Side-chain preferences of a minibinder against L-arabinolactonase

A proline in one of the strands of L-arabinolactonase marks the site studied here, with a cysteine and two leucines just before it and an acidic loop just after. The binder is a 65-residue minibinder that presents four strands to this surface. All structures and binding effects described here are computed, and none has been measured.

Target sequence: MTVEIFSSVPCKLGEGPLWHPVRNQLFWFDILGQKMISKEGDAERTWQFDECHSAAGWVDRDTLLLASETGLWQFDLLTEKRTLLCPLEADNPTTRSNDGRADPWGGFWIGTMGFNADPKAGAIYRFYRGELRQLVPDVTISNAICFAPDRSCAYYVDTEVGRIMRQSLAAEDGWPEGDPTVFLDLSAEDFGVDGAVVDRHGNLWNAQWGAGRVVCYDPNGAVLETISLPTPQTTCPAFGGTTLSTLYITSAADGIDVAPAGCTFVVTTGASGQPEHPVIL

Starting binder sequence: MELRGPPQTFIIYNHRDGEDWVAKVTVYEYEDDDPDYFRRYYYYEYTNDRGEYEEEITERRVRYQ

Backbone model:
């Protein structure tokens, strides 16, 4: 496999890649640069905000849900107007949003964290049918939020802990059922367990911060594949392309002053992803 | 200061110490003296772990996009 640069926009903290299946277009964030980025053909576009934004879901062709330091927002791609859907720790100036993803039932899962990764300062929430509910308290660095293709479970991690959890979900409405279990214990490793996505076959693809790679694990936790990236701070993968066989990988330049840190990379895989689920507002 | 529109109300559910904790948040937006900005107030109402009603107000100055 040949890893290439998809975008050379140097993100301080590239995160939250979202393949919009109706637009056939990748959106991603530079969290610390306070911007969302996308590419249409060869033309790159940037939306600058006055606070950090970290994750998105798609609602329809012209509408996204965006997560920020202070809220979840409906974002109109035509007018570029943000409309508040729900406050998100807006009373806490020391926290921001981090990883997030739409779930199979039209909800949106979103994690928070301290700006300085303060221990246990964040949480993971679900926004569903107009209400925000906390699912996991006392999270330091929320990451790896993704869903099995059979709708049986969610995965998530606290990067500070390094154990990817598996959480069974109710078939009818996607609420957590019972206690989470450990899917994969990487706590003894010397890298950060960052963003993840589950492919169409149920395999989990995880970006490993500091190790410069994305690793694919089967449902039993066995390594199936490793993709090396030309920079150590890999953050999050996302499947895209018309067949969902293209893997996009964001990275962070914060603390590294050497190209290609902060670029967004692309590689064609032998696997296919799941279409990202829409958020139903 | 004048309201920029009707207030919006949200219900937020948190889980702490084995109990659900519910906050009602009303968001008010007012015009700022500076035309490049408006002000957003988050008015939280909730019952704490001791069964006491509490309210908190947070203000943010927001720049027009």
């Amino acid at each position: 496999m040949t890893v290439e640069i998809f975008s050379s926009v140097p993100c301080k903290l590239g995160e939250g890649p979202l393949w919009h299946p109706v637009r056939n277009q990748l959106f991603w964030f530079d969290i610390l640069g306070q911007k969302m980025i996308s590419k249409e053909g060869d033309a790159e576009r940037t939306w600058q905000f006055d606070e950090c934004h970290s994750a998105a879901g798609w609602v329809d062709r012209d509408t996204l849900l965006l997560a920020s330091e202070t809220g979840l927002w409906q974002f109109d791609l035509l007018t570029e107007k943000r409309t508040l859907l729900c406050p998100l720790e807006a009373d806490n100036p020391t926290t921001r949003s981090n990883d997030g993803r739409a779930d199979p039932w039209g909800g949106f899962w979103i994690g928070t964290m301290g700006f300085n990764a303060d221990p246990k300062a964040g949480a993971i929430y679900r926004f569903y049918r107009g209400e925000l509910r906390q699912l996991v308290p006392d999270v330091t660095i929320s990451n790896a939020i993704c869903f099995a293709p059979d709708r049986s479970c969610a995965y998530y991690v606290d990067t500070e802990v390094g154990r990817i959890m598996r959480q069974s979900l109710a078939a009818e409405d996607g609420w957590p059922e019972g206690d989470p279990t450990v899917f994969l214990d990487l706590s003894a490793e010397d890298f950060g367990v960052d963003g993840a996505v589950v492919d169409r076959h149920g395999n989990l693809w995880n970006a490993q911060w500091g190790a410069g790679r994305v690793v694919c694990y089967d449902p039993n936790g066995a390594v199936l594949e490793t993709i090396s990236l030309p920079t150590p701070q890999t953050t999050c993968p996302a499947f895209g392309g018309t067949t969902l066989s293209t893997l996009y990988i964001t990275s962070a330049a914060d603390g590294i002053d050497v190209a290609p840190a902060g670029c967004t990379f692309v590689v064609t895989t032998g696997a296919s992803g799941q279409p990202e689920h829409p958020v139903i507002l | 200061m004048e309201l920029r529109g009707p207030p919006q109300t949200f219900i937020i559910y948190n889980h702490r110490d084995g109990e659900d904790w519910v906050a009602k948040v009303t968001v008010y937006e007012y015009e700022d003296d500076d035309p490049d900005y408006f002000r957003r107030y988050y008015y939280y109402e909730y019952t704490n772990d001791r069964g006491e009603y509490e309210e908190e107000i947070t203000e943010r100055r927001v720049r027009y996009q």

In the starting model, the binder's first strand lays Phe10 across target Leu84, Leu85, Cys86 and Pro87, and pairs with the target backbone at Leu132 and Gln134 through Tyr13. Its second strand touches target Leu84 and Pro87. The third and fourth reach target Asp50, Thr70, Trp73 and the loop carrying Ala90 and Asp91. All mutations are in the binder, and each variant is compared with the parent, the best design up to that point.

Arg50Tyr improves predicted binding. This binder loop position makes no lasting contact with the target as either arginine or tyrosine, so the contacts do not explain the gain. An effect on the binder's own conformation is possible. The variant becomes the parent.

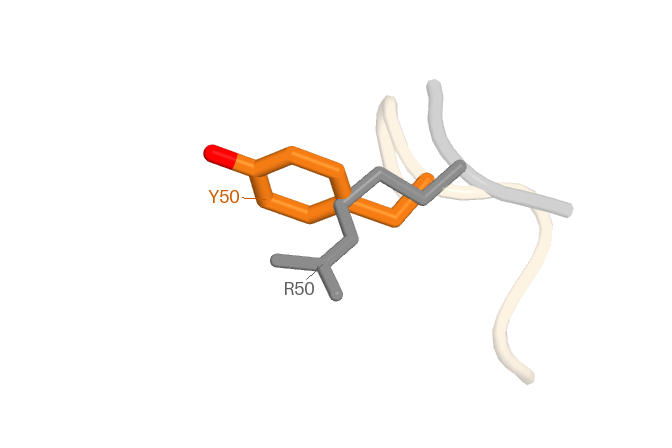
Arg50Tyr, with no target residue near enough to draw; close-ups show the old side chain in gray, the new one in orange and target residues in blue. Only one of the repeated predictions is pictured each time, with dashes for its possible hydrogen bonds; the description keeps to bonds found in a majority of the models.

Phe10Leu is predicted to be very harmful. The parent's ring, on the first strand, covers target Leu84 through Pro87, whereas the leucine variant cannot be placed reliably on the target. Leucine is hydrophobic but smaller and lacks a flat face, which suggests that this patch needs more than nonpolar character. The parent is kept.

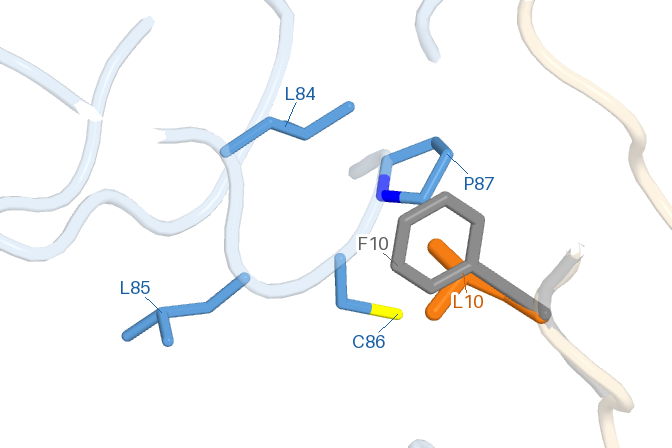
Phe10Leu, laid onto the parent's pose, beside target Leu84, Leu85, Cys86 and Pro87.

With Ile12Lys + Tyr13Thr, predicted binding is greatly reduced. In the parent, Ile12 rests against target Cys86 and Leu132, while Tyr13 lies along target Glu131 and Arg133 and makes the backbone pairing. The variant has no dependable bound model. Lysine brings a charge to a nonpolar contact, and threonine, though able to form the same backbone bonds, covers far less surface. Either could be responsible, and neither is retained.

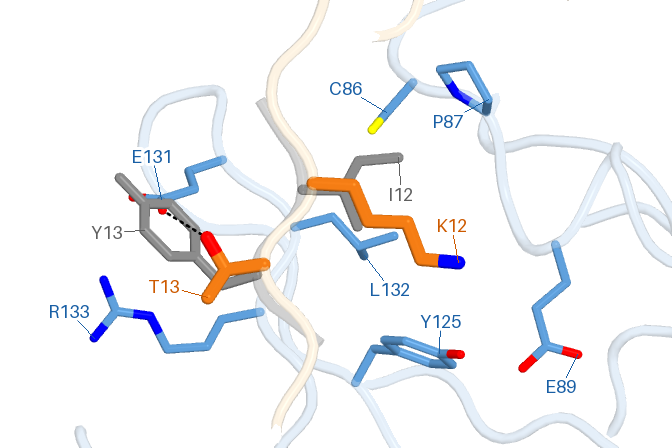
Ile12Lys + Tyr13Thr, with target residues including Cys86, Pro87, Glu131, Leu132 and Arg133.

Arg60Gln + Arg63Leu is predicted to be strongly harmful. On the parent's fourth strand, Arg60 leans on target Thr70 and hydrogen-bonds to the backbone of target Ala90, and Arg63 bonds through its own backbone to target Asp50. The variant's placement is uncertain. It loses two positive charges near an acidic surface, and glutamine has less reach than arginine, but the two effects cannot be separated. Both arginines stay.

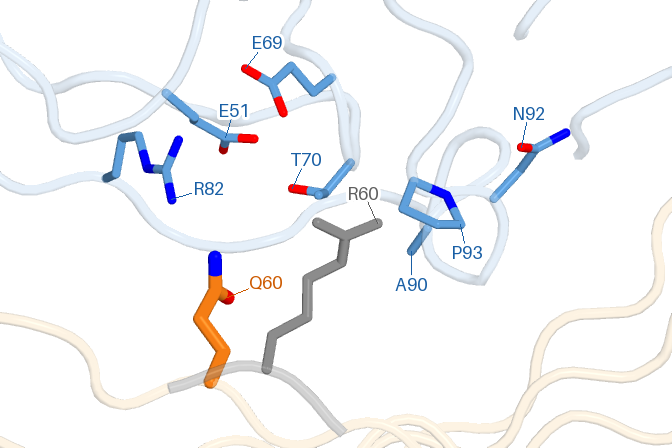
Arg60Gln, one of the two mutations, near target Glu69, Thr70, Ala90, Asn92 and Pro93.

Phe10Ile sharply reduces predicted binding. As with leucine, the contact with target Leu84 through Pro87 gives way to an unreliable model of the complex. Isoleucine suits strands well, so the likelier problem is that its compact, branched shape cannot cover what the ring covers. Phe10 remains.

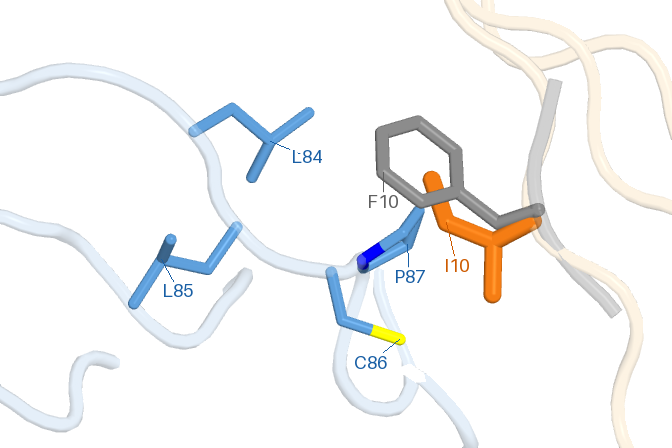
Phe10Ile, superimposed on the parent's pose, with target Leu84, Leu85, Cys86 and Pro87.

For Tyr13Phe + Arg60Phe + Arg63Met, predicted binding is again much reduced, and no trustworthy arrangement emerges. Phenylalanine keeps the ring that lies beside target Glu131 and Arg133 but drops its hydroxyl. At position 60 it cannot donate a hydrogen bond to target Ala90, and methionine removes the charge near target Asp50. The loss cannot be assigned to any one mutation, and the parent stands.

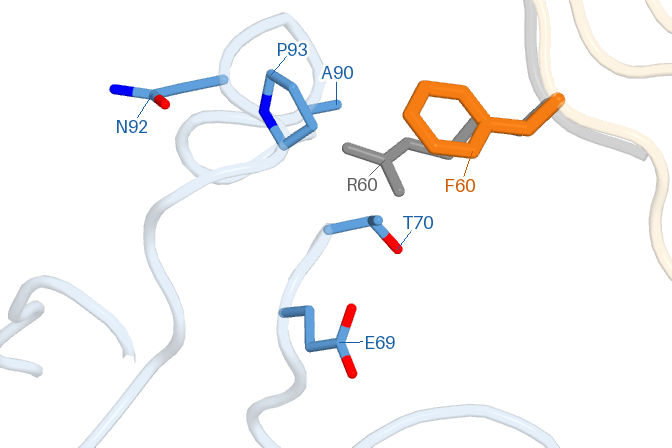
Arg60Phe from this variant, laid onto the parent's pose, near target Glu69, Thr70, Ala90, Asn92 and Pro93.

Tyr13His + Tyr42Leu + Val62Leu is predicted to be harmful. The parent's Tyr42, on the third strand, contacts target Pro87 and Ala90, while Val62 only grazes target Asp50. The variant's binding geometry is unresolved. Shrinking the rings at positions 13 and 42 plausibly costs contact area, although the larger residue at 62 may also contribute. The variant is dropped.

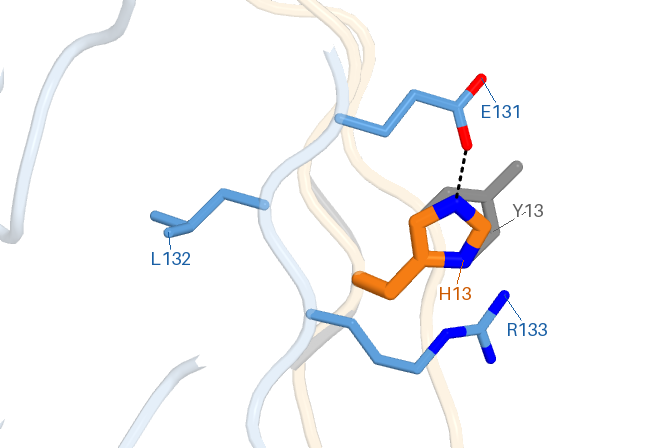
Tyr13His from this variant, alongside target Glu131, Leu132 and Arg133.

His15Tyr + Thr58Val greatly improves predicted binding. Tyr15, on the first strand, keeps the backbone hydrogen bond to target Gln134, and its ring rests on target Pro137 where histidine rested on Gln134. Aromatic rings often stack well on proline. Val58, on the fourth strand, touches target Asp91 as threonine did, with a methyl replacing the hydroxyl. Elsewhere, binder Ile11 gains a backbone bond with target Leu132, and binder Tyr44 and Tyr46 bond to the backbone and side chain of target Asp91, respectively. The interface appears to seat better overall, though the credit cannot be divided. Both mutations enter the parent.

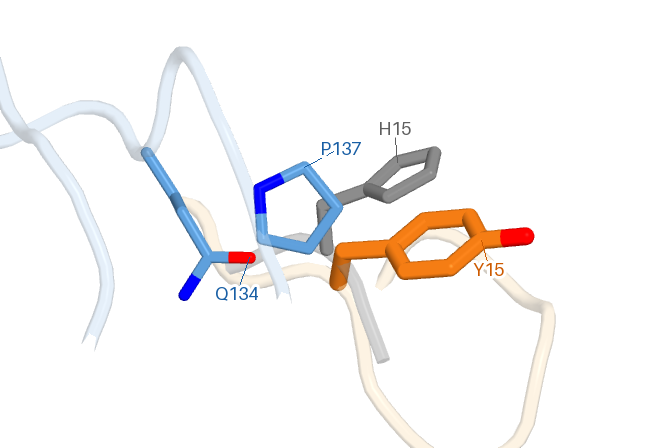
His15Tyr, one mutation of the pair, with target Gln134 and Pro137.

Asn14Leu + Tyr43His + Glu56Lys is predicted to be helpful. Leu14 settles against target Gln134, which asparagine only brushed, and position 43 stays out of steady contact. On the fourth strand, Glu56 placed a negative charge beside target Asp91; Lys56 removes that likely repulsion and hydrogen-bonds to the aspartate's backbone. Binder Tyr44 shifts its bond from the backbone of target Asp91 to that of Ala90, and the backbone bond from binder Ile11 is lost. Better charge matching and closer contact are both reasonable explanations. All three mutations are carried forward.

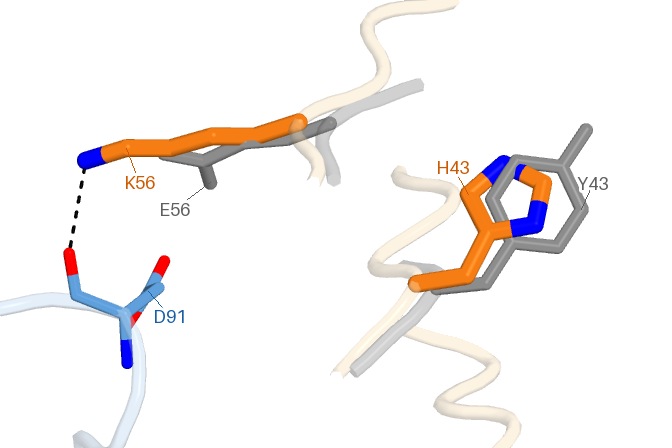
Glu56Lys and Tyr43His from this variant, with target Asp91.

Predicted binding is severely reduced by Tyr42Val. Tyrosine spans target Pro87 and Ala90, but valine makes no sustained contact. Binder Ile12 also loses touch with target Pro87, and a regained bond from binder Tyr44 to the target Asp91 backbone does not compensate. This single mutation points to a need for a large side chain here, consistent with the earlier variant containing Tyr42Leu. Tyr42 is kept.

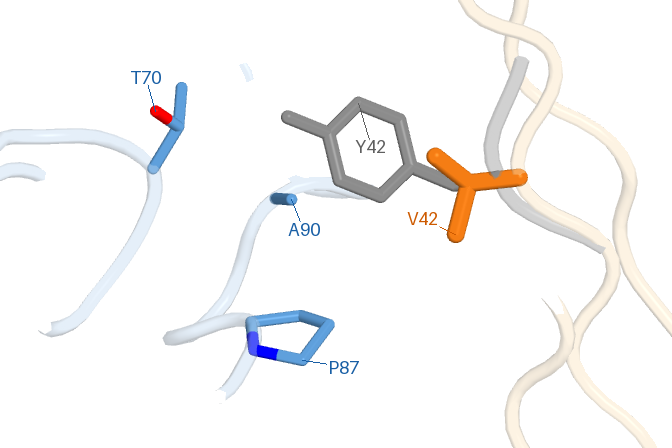
Tyr42Val near target Thr70, Pro87 and Ala90.

Arg60Tyr is predicted to be highly harmful. Tyrosine still contacts target Thr70 and bonds to the target Ala90 backbone, so the contacts do not account for the loss. Arginine's charge or flexibility may matter on this acidic surface, an inference that also fits the variants with glutamine and phenylalanine here. The parent keeps Arg60.

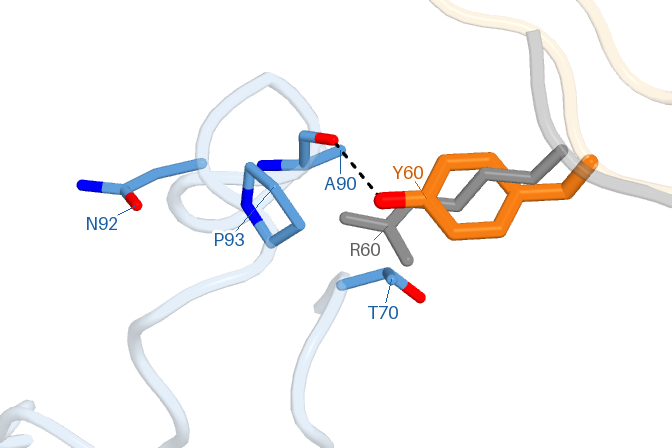
Arg60Tyr beside target Thr70, Ala90, Asn92 and Pro93.

With Leu14Asp + Val62Tyr + Tyr64Arg, predicted binding is substantially reduced. Asp14 keeps only a marginal contact with target Gln134, and binder Tyr15 loses its backbone bond to that residue. Tyr62 reaches further than valine, bonding to target Thr70 and lying against target Trp73, and binder Arg60 adds a bond to the target Asn92 backbone. Loop position 64 has no persistent contact either way. Aspartate is a poor strand former and may loosen the first strand enough to outweigh the new contacts, but it is not tested alone. The variant is discarded.

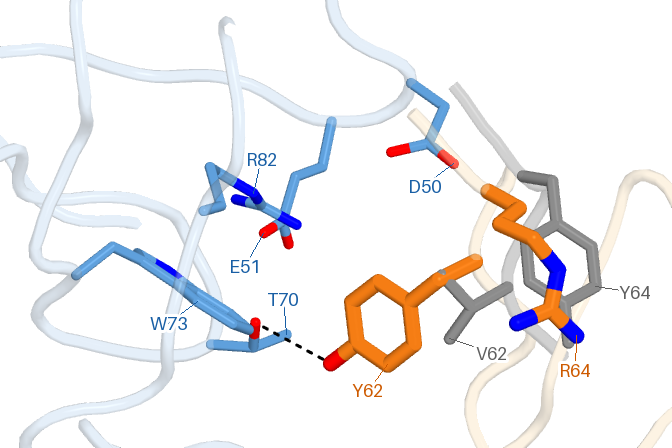
Val62Tyr and Tyr64Arg from this variant, with target Asp50, Glu51, Thr70, Trp73 and Arg82.

Gln65Glu leaves predicted binding essentially unchanged. The binder's terminal glutamine skims target Gln48 and Phe49, and glutamate instead sits near the like charge of target Asp50. A mobile, solvent-exposed chain end probably softens that repulsion. The mutation appears harmless but offers no gain and is not adopted.

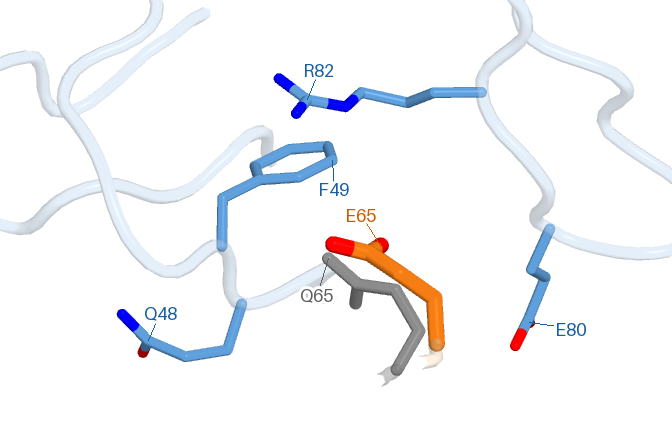
Gln65Glu near target Gln48, Phe49, Glu80 and Arg82.

Phe10Met reduces predicted binding. Methionine holds on to target Cys86 and Pro87 but gives up Leu84 and Leu85. Binder Ile12 loses target Pro87, while binder Tyr44 regains its bond to the target Asp91 backbone. As with leucine and isoleucine, a nonaromatic chain seems unable to cover the whole patch. The parent is retained.

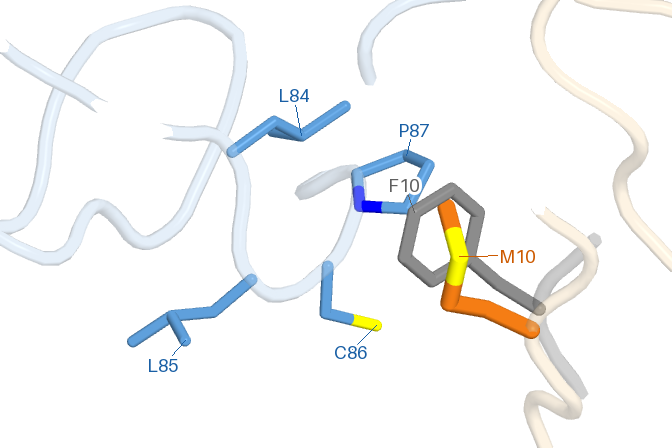
Phe10Met with target Leu84, Leu85, Cys86 and Pro87.

Phe10Tyr + Tyr15Lys + Arg60Phe is predicted to be very harmful, and the complex cannot be modelled with confidence. The variant adds a hydroxyl over target Leu84 through Pro87, removes the ring on target Pro137, and replaces the arginine that bonds to target Ala90. With those other changes present, it does not show whether tyrosine alone is tolerated at position 10. None of the mutations is kept.

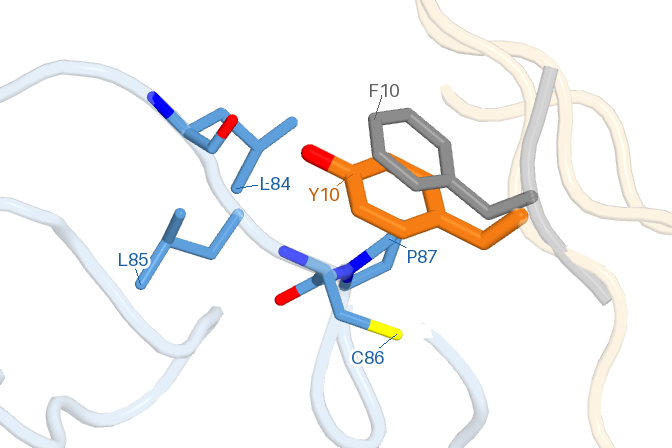
Phe10Tyr from this variant, laid onto the parent's pose, with target Leu84, Leu85, Cys86 and Pro87.

The best design overall is the starting binder with Asn14Leu + His15Tyr + Tyr43His + Arg50Tyr + Thr58Val + Glu56Lys. Its predicted binding is greatly improved over the start, and its interface is modelled with confidence.

Final binder sequence: MELRGPPQTFIIYLYRDGEDWVAKVTVYEYEDDDPDYFRRYYHYEYTNDYGEYEEKIVERRVRYQ

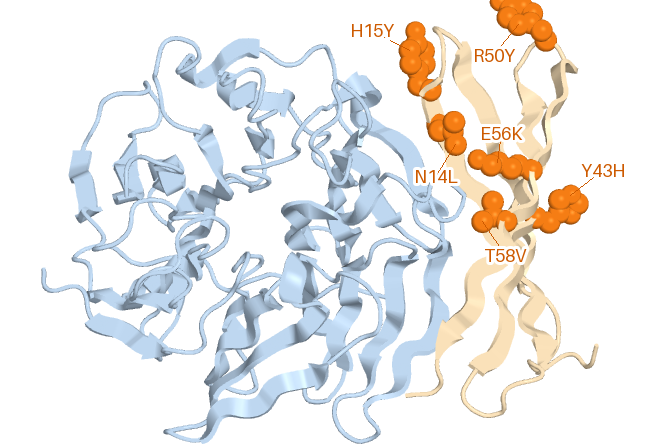
The final complex, with the target in pale blue, the binder in pale orange and side chains that differ from the start as orange spheres.

The predictions favor a binder that surrounds target Pro87 with broad, nonpolar surfaces. Single mutations support phenylalanine at binder position 10, across target Leu84 through Pro87, and tyrosine at 42, over target Pro87 and Ala90. They also support arginine at 60, between target Thr70 and Ala90, where even a tyrosine making similar contacts falls short.

Evidence from combined mutations favors a first strand paired with target Leu132 and Gln134, carrying hydrophobic residues at 12 and 14, tyrosine at 13 and a ring at 15 that reaches target Pro137. Around target Asp91, the preferred model has hydrogen-bonding tyrosines at binder positions 44 and 46, lysine at 56 and valine at 58. The changes most clearly disfavored are aliphatic replacements at 10 or 42 and loss of Arg60. Less certainly, the predictions argue against charged residues at 12, 14 or 15, and against an acidic side chain facing target Asp91.